User: The target is the ribosomal processing cysteine protease Prp from a Clostridiales bacterium.

Target sequence: MTKIKIFKNCDNIVGVECSGHTGYSNLGNDILCASLSSIVQACYLGLTRVLNIDAKLKRLDDDGYIKFELPKNIDETKLNQSQILFETLVESIKDLCKGYSKYISMEVIE

Starting minibinder: GFSFFDEEFVYEDLKRLGRAFRADGKDISEELIKNADTPEGMLELYKVLIKYAKPFSKALEITLKIQEALVEEEIRRRRQQ

The two are predicted to dock like this:
Amino acid sequence: MTKIKIFKNCDNIVGVECSGHTGYSNLGNDILCASLSSIVQACYLGLTRVLNIDAKLKRLDDDGYIKFELPKNIDETKLNQSQILFETLVESIKDLCKGYSKYISMEVIE
Amino acid sequence: GFSFFDEEFVYEDLKRLGRAFRADGKDISEELIKNADTPEGMLELYKVLIKYAKPFSKALEITLKIQEALVEEEIRRRRQQ
Repeated sequence: MTKIKIFKNCDNIVGVECSGHTGYSNLGNDILCASLSSIVQACYLGLTRVLNIDAKLKRLDDDGYIKFELPKNIDETKLNQSQILFETLVESIKDLCKGYSKYISMEVIE
Repeated sequence: GFSFFDEEFVYEDLKRLGRAFRADGKDISEELIKNADTPEGMLELYKVLIKYAKPFSKALEITLKIQEALVEEEIRRRRQQ
């Protein structure tokens, strides 16, 4: 099972962590795991390339681990813009998880 | 600055998605996956993966279309230099 944690601070999403493998198929051939990775990385790309936010990234590919978070000194405008990307990510994960709830869980951490 | 296409993990992650669809039985050549180490090669792989993502996941389909558009813009930008 992949566990997704959505980190919030004062009603804003400030980070995302994904850990573990889905267990849907064999490692390296798992379409659900690869699809989730693609969706999560698209959010990271939006933060870093589109919004130019210096989001901190940690990856451990062998463990199926990725985490990124907003910098603590982010200005209010970029913080508000980032929420569109994070909320889109949350809805995208919900869409992917339809019919796959045994393999992916998501929780909000405050 | 950061460039999406200067990061090795970007190309490898797309190839991994290609391999996962191929293992799921989709008609994707090994050559198409191997060639996704340039913006032009990535573009060709995105086009095929979007087709296969459509019946599988709307979220993935949309994600790949956005990434495809970014690759098209990068190719266009390089040609203007």

All structures and binding effects here are inferred by computation, not observed.

How does p.Phe2Leu + p.Phe9Trp change binding?

Reply: It leaves predicted binding about as is. In the binder's first helix, Phe9 rests on the target's Leu57 and Arg59, whereas Trp9 lies against Gln41 and Tyr44. Loop residue 2, previously at the fringe, gains a backbone hydrogen bond to target Arg49. The starting design remains the parent.

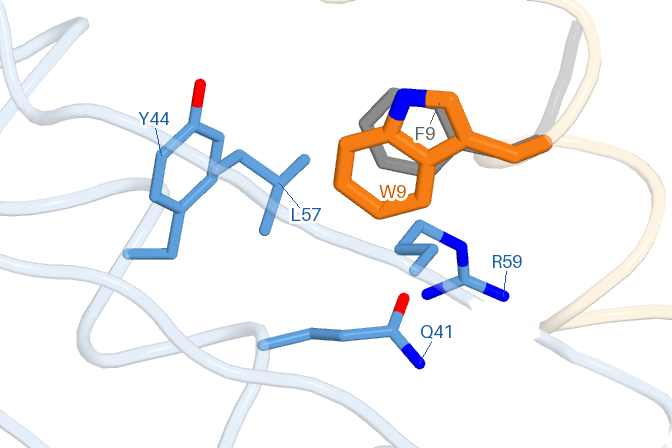
The p.Phe9Trp replacement near target Gln41, Tyr44, Leu57 and Arg59, with the old side chain gray, the new one orange and target residues blue. Here and below, any dashes link polar atoms that lie close in one sampled model; the text follows the consensus of the predictions, so the two can differ.

User: Is p.Leu17Tyr + p.Asp24Arg a downgrade from the parent?

Reply: Yes, a large predicted downgrade. In the parent's first helix, Leu17 sits on the target's Ala34 and Asp24 on Ile31. The variant cannot be placed on the target with confidence, so its contacts are unknown. Tyrosine may be too bulky here, but the arginine could also be responsible.

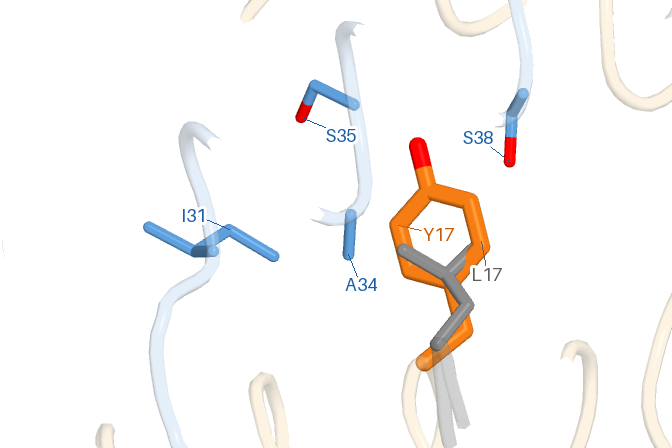
The p.Leu17Tyr replacement beside target Ile31, Ala34, Ser35 and Ser38.

User: How does p.Asp13Pro + p.Gln67Ala alter the interaction?

Reply: The modelled interaction is essentially unaltered, and the parent stays. Proline still touches target Gln41 but gives up the aspartate's hydrogen bond to it and salt bridge with Arg59. Ala67, in the fourth helix, loses only glancing contacts. New backbone hydrogen bonds from binder Ser3 and Glu8 to target Arg49 and Arg59 may compensate.

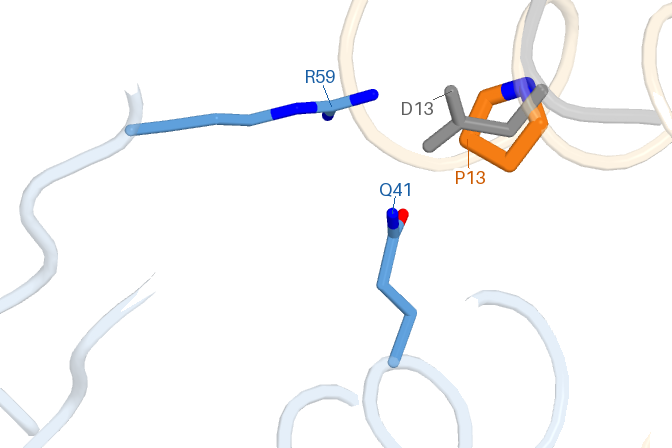
The p.Asp13Pro replacement with target Gln41 and Arg59.

User: With p.Phe9Trp + p.Asp13Thr, is binding increased, decreased or unchanged?

Reply: Increased, by prediction, and this becomes the parent. Trp9 keeps the phenylalanine's contacts with target Leu57 and Arg59, extends to Gln41, Tyr44 and Ile66, and makes a backbone hydrogen bond to Gln41. Thr13 gives up the Arg59 salt bridge but still hydrogen-bonds to Gln41 and nestles against Ser37 and Ser38. Binder Arg16 also no longer sits near the like-charged Arg59.

Tryptophan brought no gain in the first round, so the small, neutral threonine may help the broad ring settle, though neither is tested alone.

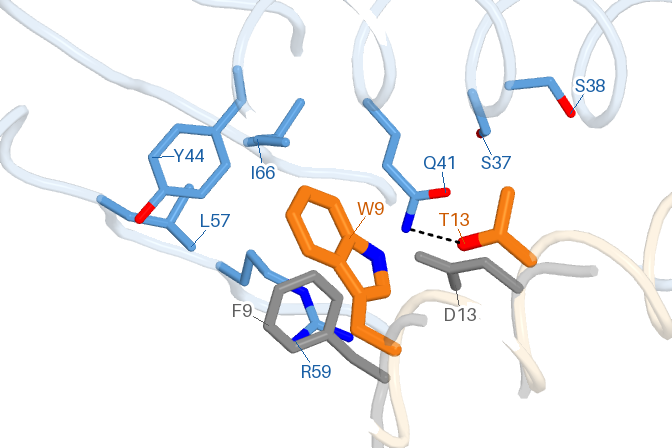
The p.Phe9Trp and p.Asp13Thr replacements among target Ser37, Ser38, Gln41, Tyr44, Leu57, Arg59 and Ile66.

User: What is your verdict on p.Trp9Ile + p.Val10Asn + p.Ala20Tyr: help, hindrance or neither?

Reply: A major hindrance in the predictions, with no reliable placement on the target. The variant removes the broad ring at 9, turns polar the valine that touched target Leu45, and adds bulk where alanine met target Ile31. Any of these could disturb the first helix's fit.

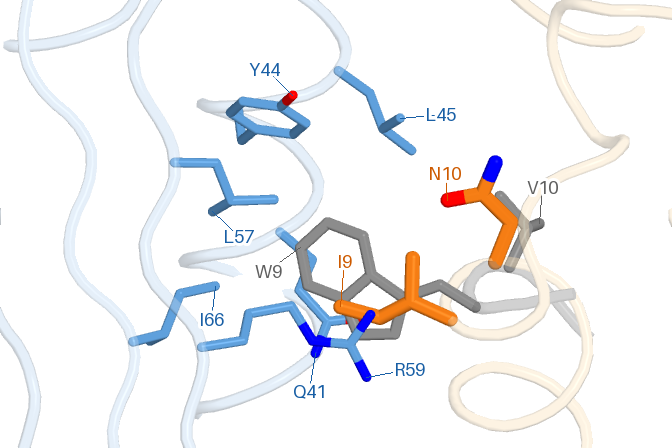
The p.Trp9Ile and p.Val10Asn replacements near target Gln41, Tyr44, Leu45, Leu57, Arg59 and Ile66.

User: Briefly, what does p.Glu12Tyr + p.Leu17Met + p.Ala23Glu do to binding?

Reply: It sharply erodes predicted binding. Met17 still meets the target's Ala34, and Glu23 still meets Asn29. Tyr12 removes a negative charge near target Asp61 but finds no lasting partner. These contacts do not explain the loss.

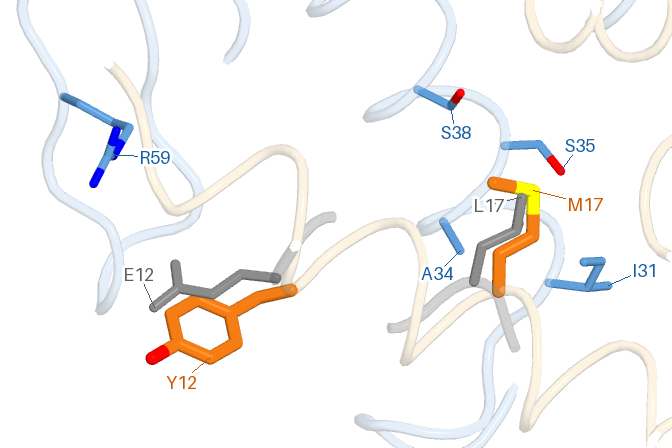
The p.Leu17Met and p.Glu12Tyr replacements with target Ile31, Ala34, Ser35, Ser38 and Arg59.

User: Should p.Trp9Phe + p.Thr63Ser count as a downgrade?

Reply: Yes, a computed downgrade. Phe9 keeps the target's Gln41, Tyr44 and Arg59 but loses Leu57, Ile66 and the backbone hydrogen bond. In the fourth helix, Ser63 stays on target Ile39 and hydrogen-bonds to the backbone of Ser38, while binder Gln67 also bonds to Ser38. The new polar contacts apparently do not make up for what is lost at either position.

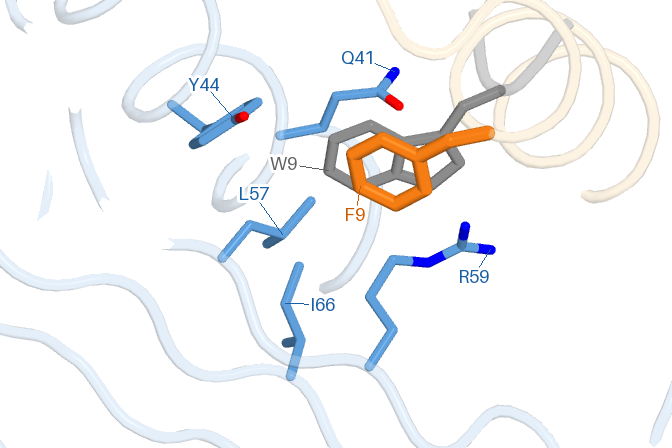
The p.Trp9Phe replacement with target Gln41, Tyr44, Leu57, Arg59 and Ile66.

User: What happens to the interaction with p.Val10Ala + p.Leu17Ile + p.Phe21Leu?

Reply: The predicted interaction is greatly diminished. Ala10 no longer reaches the target's Leu45 and only grazes Gln41. Ile17 and Leu21 keep their partners, Ala34 and Ile31, and binder Arg16 now touches Ala34 too. Shrinking or reshaping these nonpolar side chains probably loosens the fit, but their effects cannot be separated.

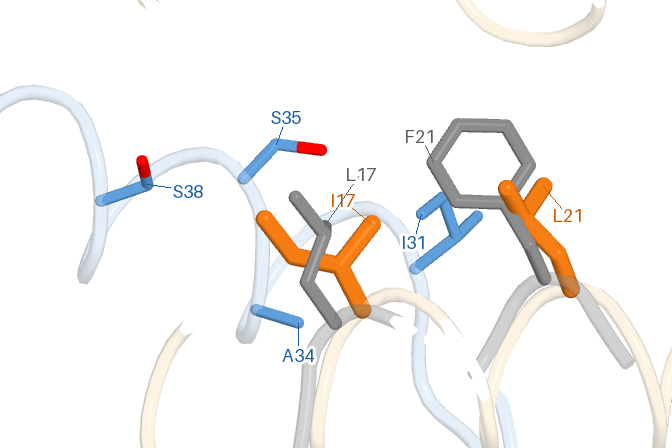
The p.Leu17Ile and p.Phe21Leu replacements against target Ile31, Ala34, Ser35 and Ser38.

User: How would you classify binding with p.Phe2Ser + p.Trp9Phe?

Reply: About unchanged, as modelled, so the parent keeps Trp9. Ser2 drops the loop's contact with target Arg49, while Phe9 this time reproduces all the tryptophan's contacts. Phenylalanine can therefore apparently serve here, which suggests that the seventh round's loss involves Ser63 or a differently seated ring.

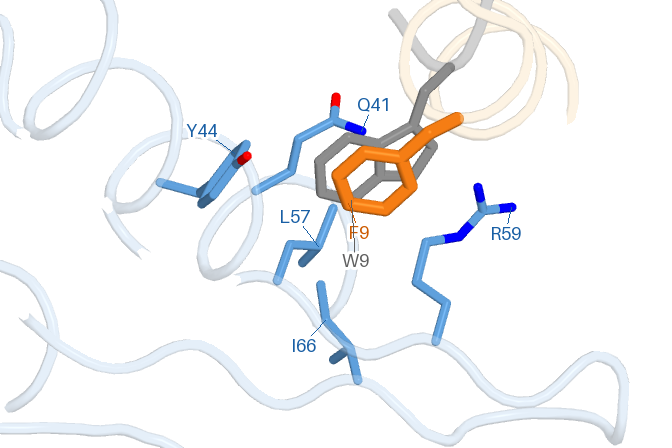
The p.Trp9Phe replacement amid target Gln41, Tyr44, Leu57, Arg59 and Ile66.

User: Does p.Phe4Met + p.Glu12Asp + p.Lys58Glu help, hinder or do neither?

Reply: It is predicted to hinder severely, and no trustworthy bound arrangement emerges. In the parent, loop residue Phe4 covers target Leu45, Glu12 lies near Asp61, and Lys58, in the fourth helix, makes a backbone hydrogen bond to Asp95. Glutamate at 58 might repel that aspartate, though losing the aromatic ring could also matter.

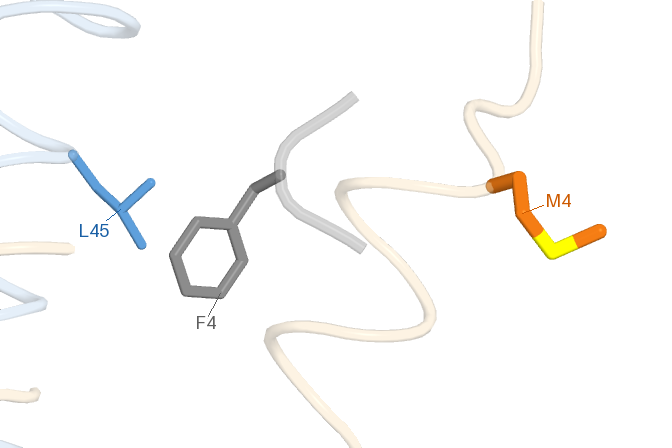
The p.Phe4Met replacement beside target Leu45, with the variant superimposed on the parent's pose.

User: In short, how does p.Leu17Asn + p.Gln67Glu affect binding?

Reply: It erodes computed binding badly. Asn17 keeps the contact with target Ala34 and adds a hydrogen bond to Ser38, while Glu67 remains at the margin near Ser38 and Ala42. Burying a polar amide in place of leucine may cost more than the bond repays, although the added charge could contribute.

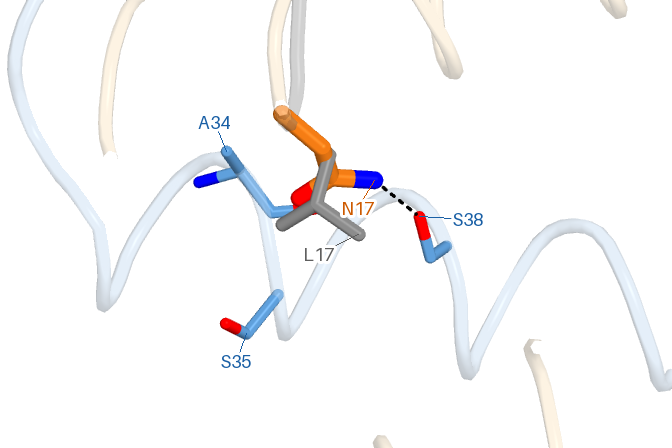
The p.Leu17Asn replacement with target Ala34, Ser35 and Ser38.

User: Would p.Ser3Val + p.Arg19Ser + p.Asp24Gln be a step down?

Reply: No, a predicted step up, and all three pass into the new parent. Loop residue 3 goes from brushing the target's Arg49 to making a backbone hydrogen bond with it. Ser19, like the arginine, only skims target Gly28 and Asn29. Gln24 stays on target Ile31, where a neutral side chain may suit the nonpolar surface better than aspartate. No single replacement can take the credit.

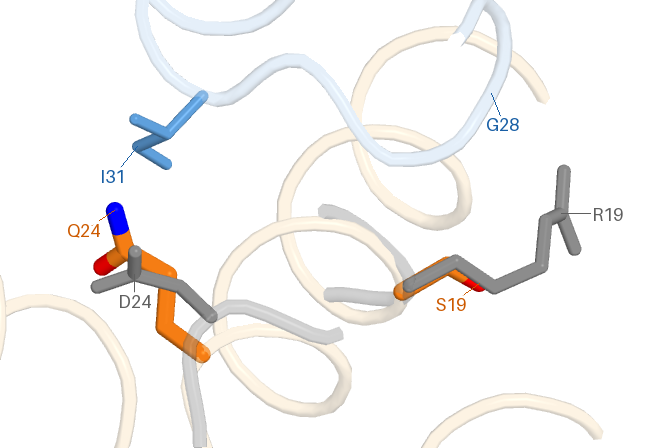
The p.Asp24Gln and p.Arg19Ser replacements near target Gly28 and Ile31.

User: How does the interaction respond to p.Trp9Phe + p.Thr13Asp?

Reply: It is strongly diminished in the model. This undoes the fourth round: Asp13 regains the salt bridge with target Arg59 but leaves Ser37 and Ser38, and Phe9 loses target Ile66 and its backbone bond to Gln41. Binder Arg16 again approaches Arg59, and Lys58 loses its bond to target Asp95. Since phenylalanine can be tolerated beside Thr13, the aspartate is the likelier culprit.

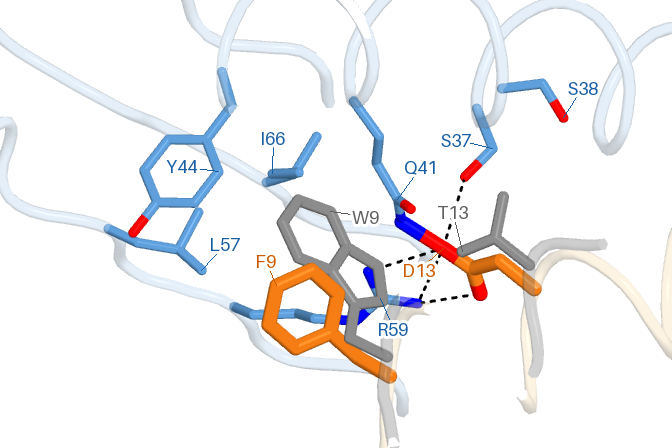
The p.Trp9Phe and p.Thr13Asp replacements among target Ser37, Ser38, Gln41, Tyr44, Leu57, Arg59 and Ile66.

User: Is binding increased, decreased or unchanged by p.Glu7Ala + p.Phe56Tyr?

Reply: Greatly decreased, by prediction. Ala7 forfeits the first helix's salt bridge with target Arg49. In the third helix, Tyr56 still lies on target Ile31 and Leu96 but brings a hydroxyl to that greasy patch, and binder Lys58 loses its backbone bond to Asp95. Either the missing charge or the added hydroxyl could be responsible.

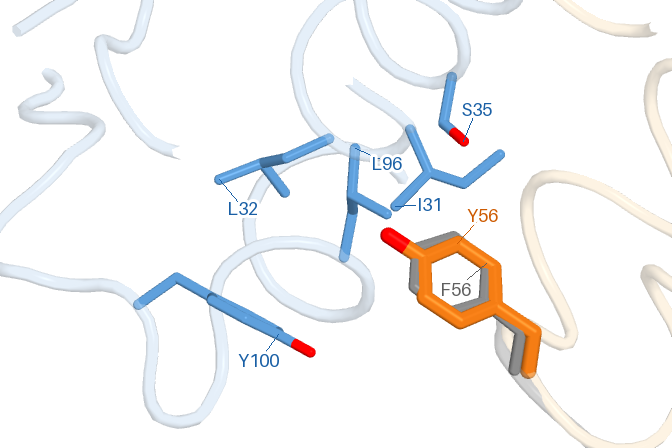
The p.Phe56Tyr replacement with target Ile31, Leu32, Ser35, Leu96 and Tyr100.

User: And your verdict on p.Leu17Val + p.Ala23Leu?

Reply: A predicted hindrance. Val17 and Leu23 keep their target partners, Ala34 and Asn29, and binder Phe2 gains contact with target Val50, so the contacts give no clear cause. Every variant lacking Leu17 has fared worse, hinting that leucine's particular shape matters, though each carries other replacements.

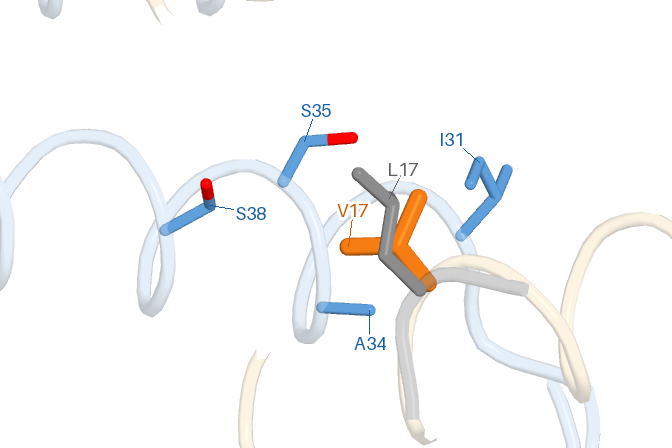
The p.Leu17Val replacement beside target Ile31, Ala34, Ser35 and Ser38.

User: How does p.Ser19Arg + p.Ile66Val change binding?

Reply: It boosts predicted binding, and both replacements are kept. The restored Arg19 only grazes target Gly28, and the binder's residue 66, in the fourth helix, has no persistent target contact before or after. The interface does not explain the gain; an effect on the binder's own fold is possible.

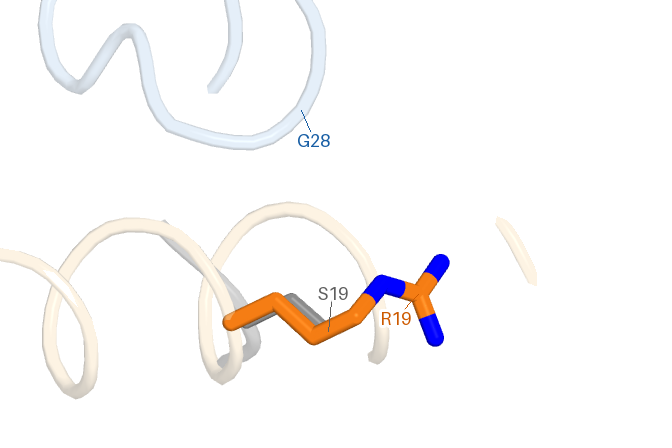
The p.Ser19Arg replacement near target Gly28.

User: Which design is best overall, and what does this target want from a binder?

Reply: The best carries p.Ser3Val + p.Phe9Trp + p.Asp13Thr + p.Asp24Gln + p.Ile66Val. It is predicted to bind far better than the start, with a confidently modelled interface.

Final sequence: GFVFFDEEWVYETLKRLGRAFRAQGKDISEELIKNADTPEGMLELYKVLIKYAKPFSKALEITLKVQEALVEEEIRRRRQQ

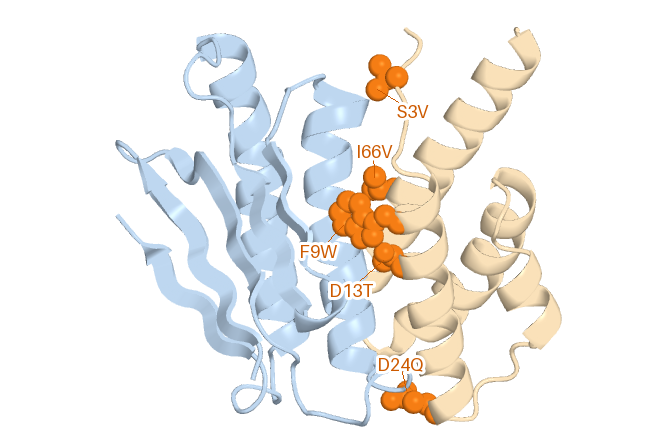
The final complex, with the target pale blue, the binder pale orange and side chains that differ from the start as orange spheres.

The predictions favor an aromatic ring at binder position 9, spanning the target's Gln41, Tyr44, Leu57, Arg59 and Ile66, paired with a small, neutral threonine at 13 against Ser37, Ser38 and Gln41. They favor leucine at 17 on target Ala34, with Ala20, Phe21 and neutral Gln24 around target Ile31.

The binder's later helices supply Phe56 on target Ile31 and Leu96, Ala59 by Ser92 and Asp95, Leu60 on Ser35, and Thr63 on Ile39. Near the binder's N-terminus, the favored design has an aromatic ring by target Leu45 and Arg49.

The predictions argue against swapping out Leu17 or returning aspartate to 13, and more tentatively against shrinking Val10, enlarging Ala20 or adding a hydroxyl at 56. These lessons all come from combined replacements, but they suggest that an extra hydrogen bond or salt bridge is a poor trade for close packing on this surface.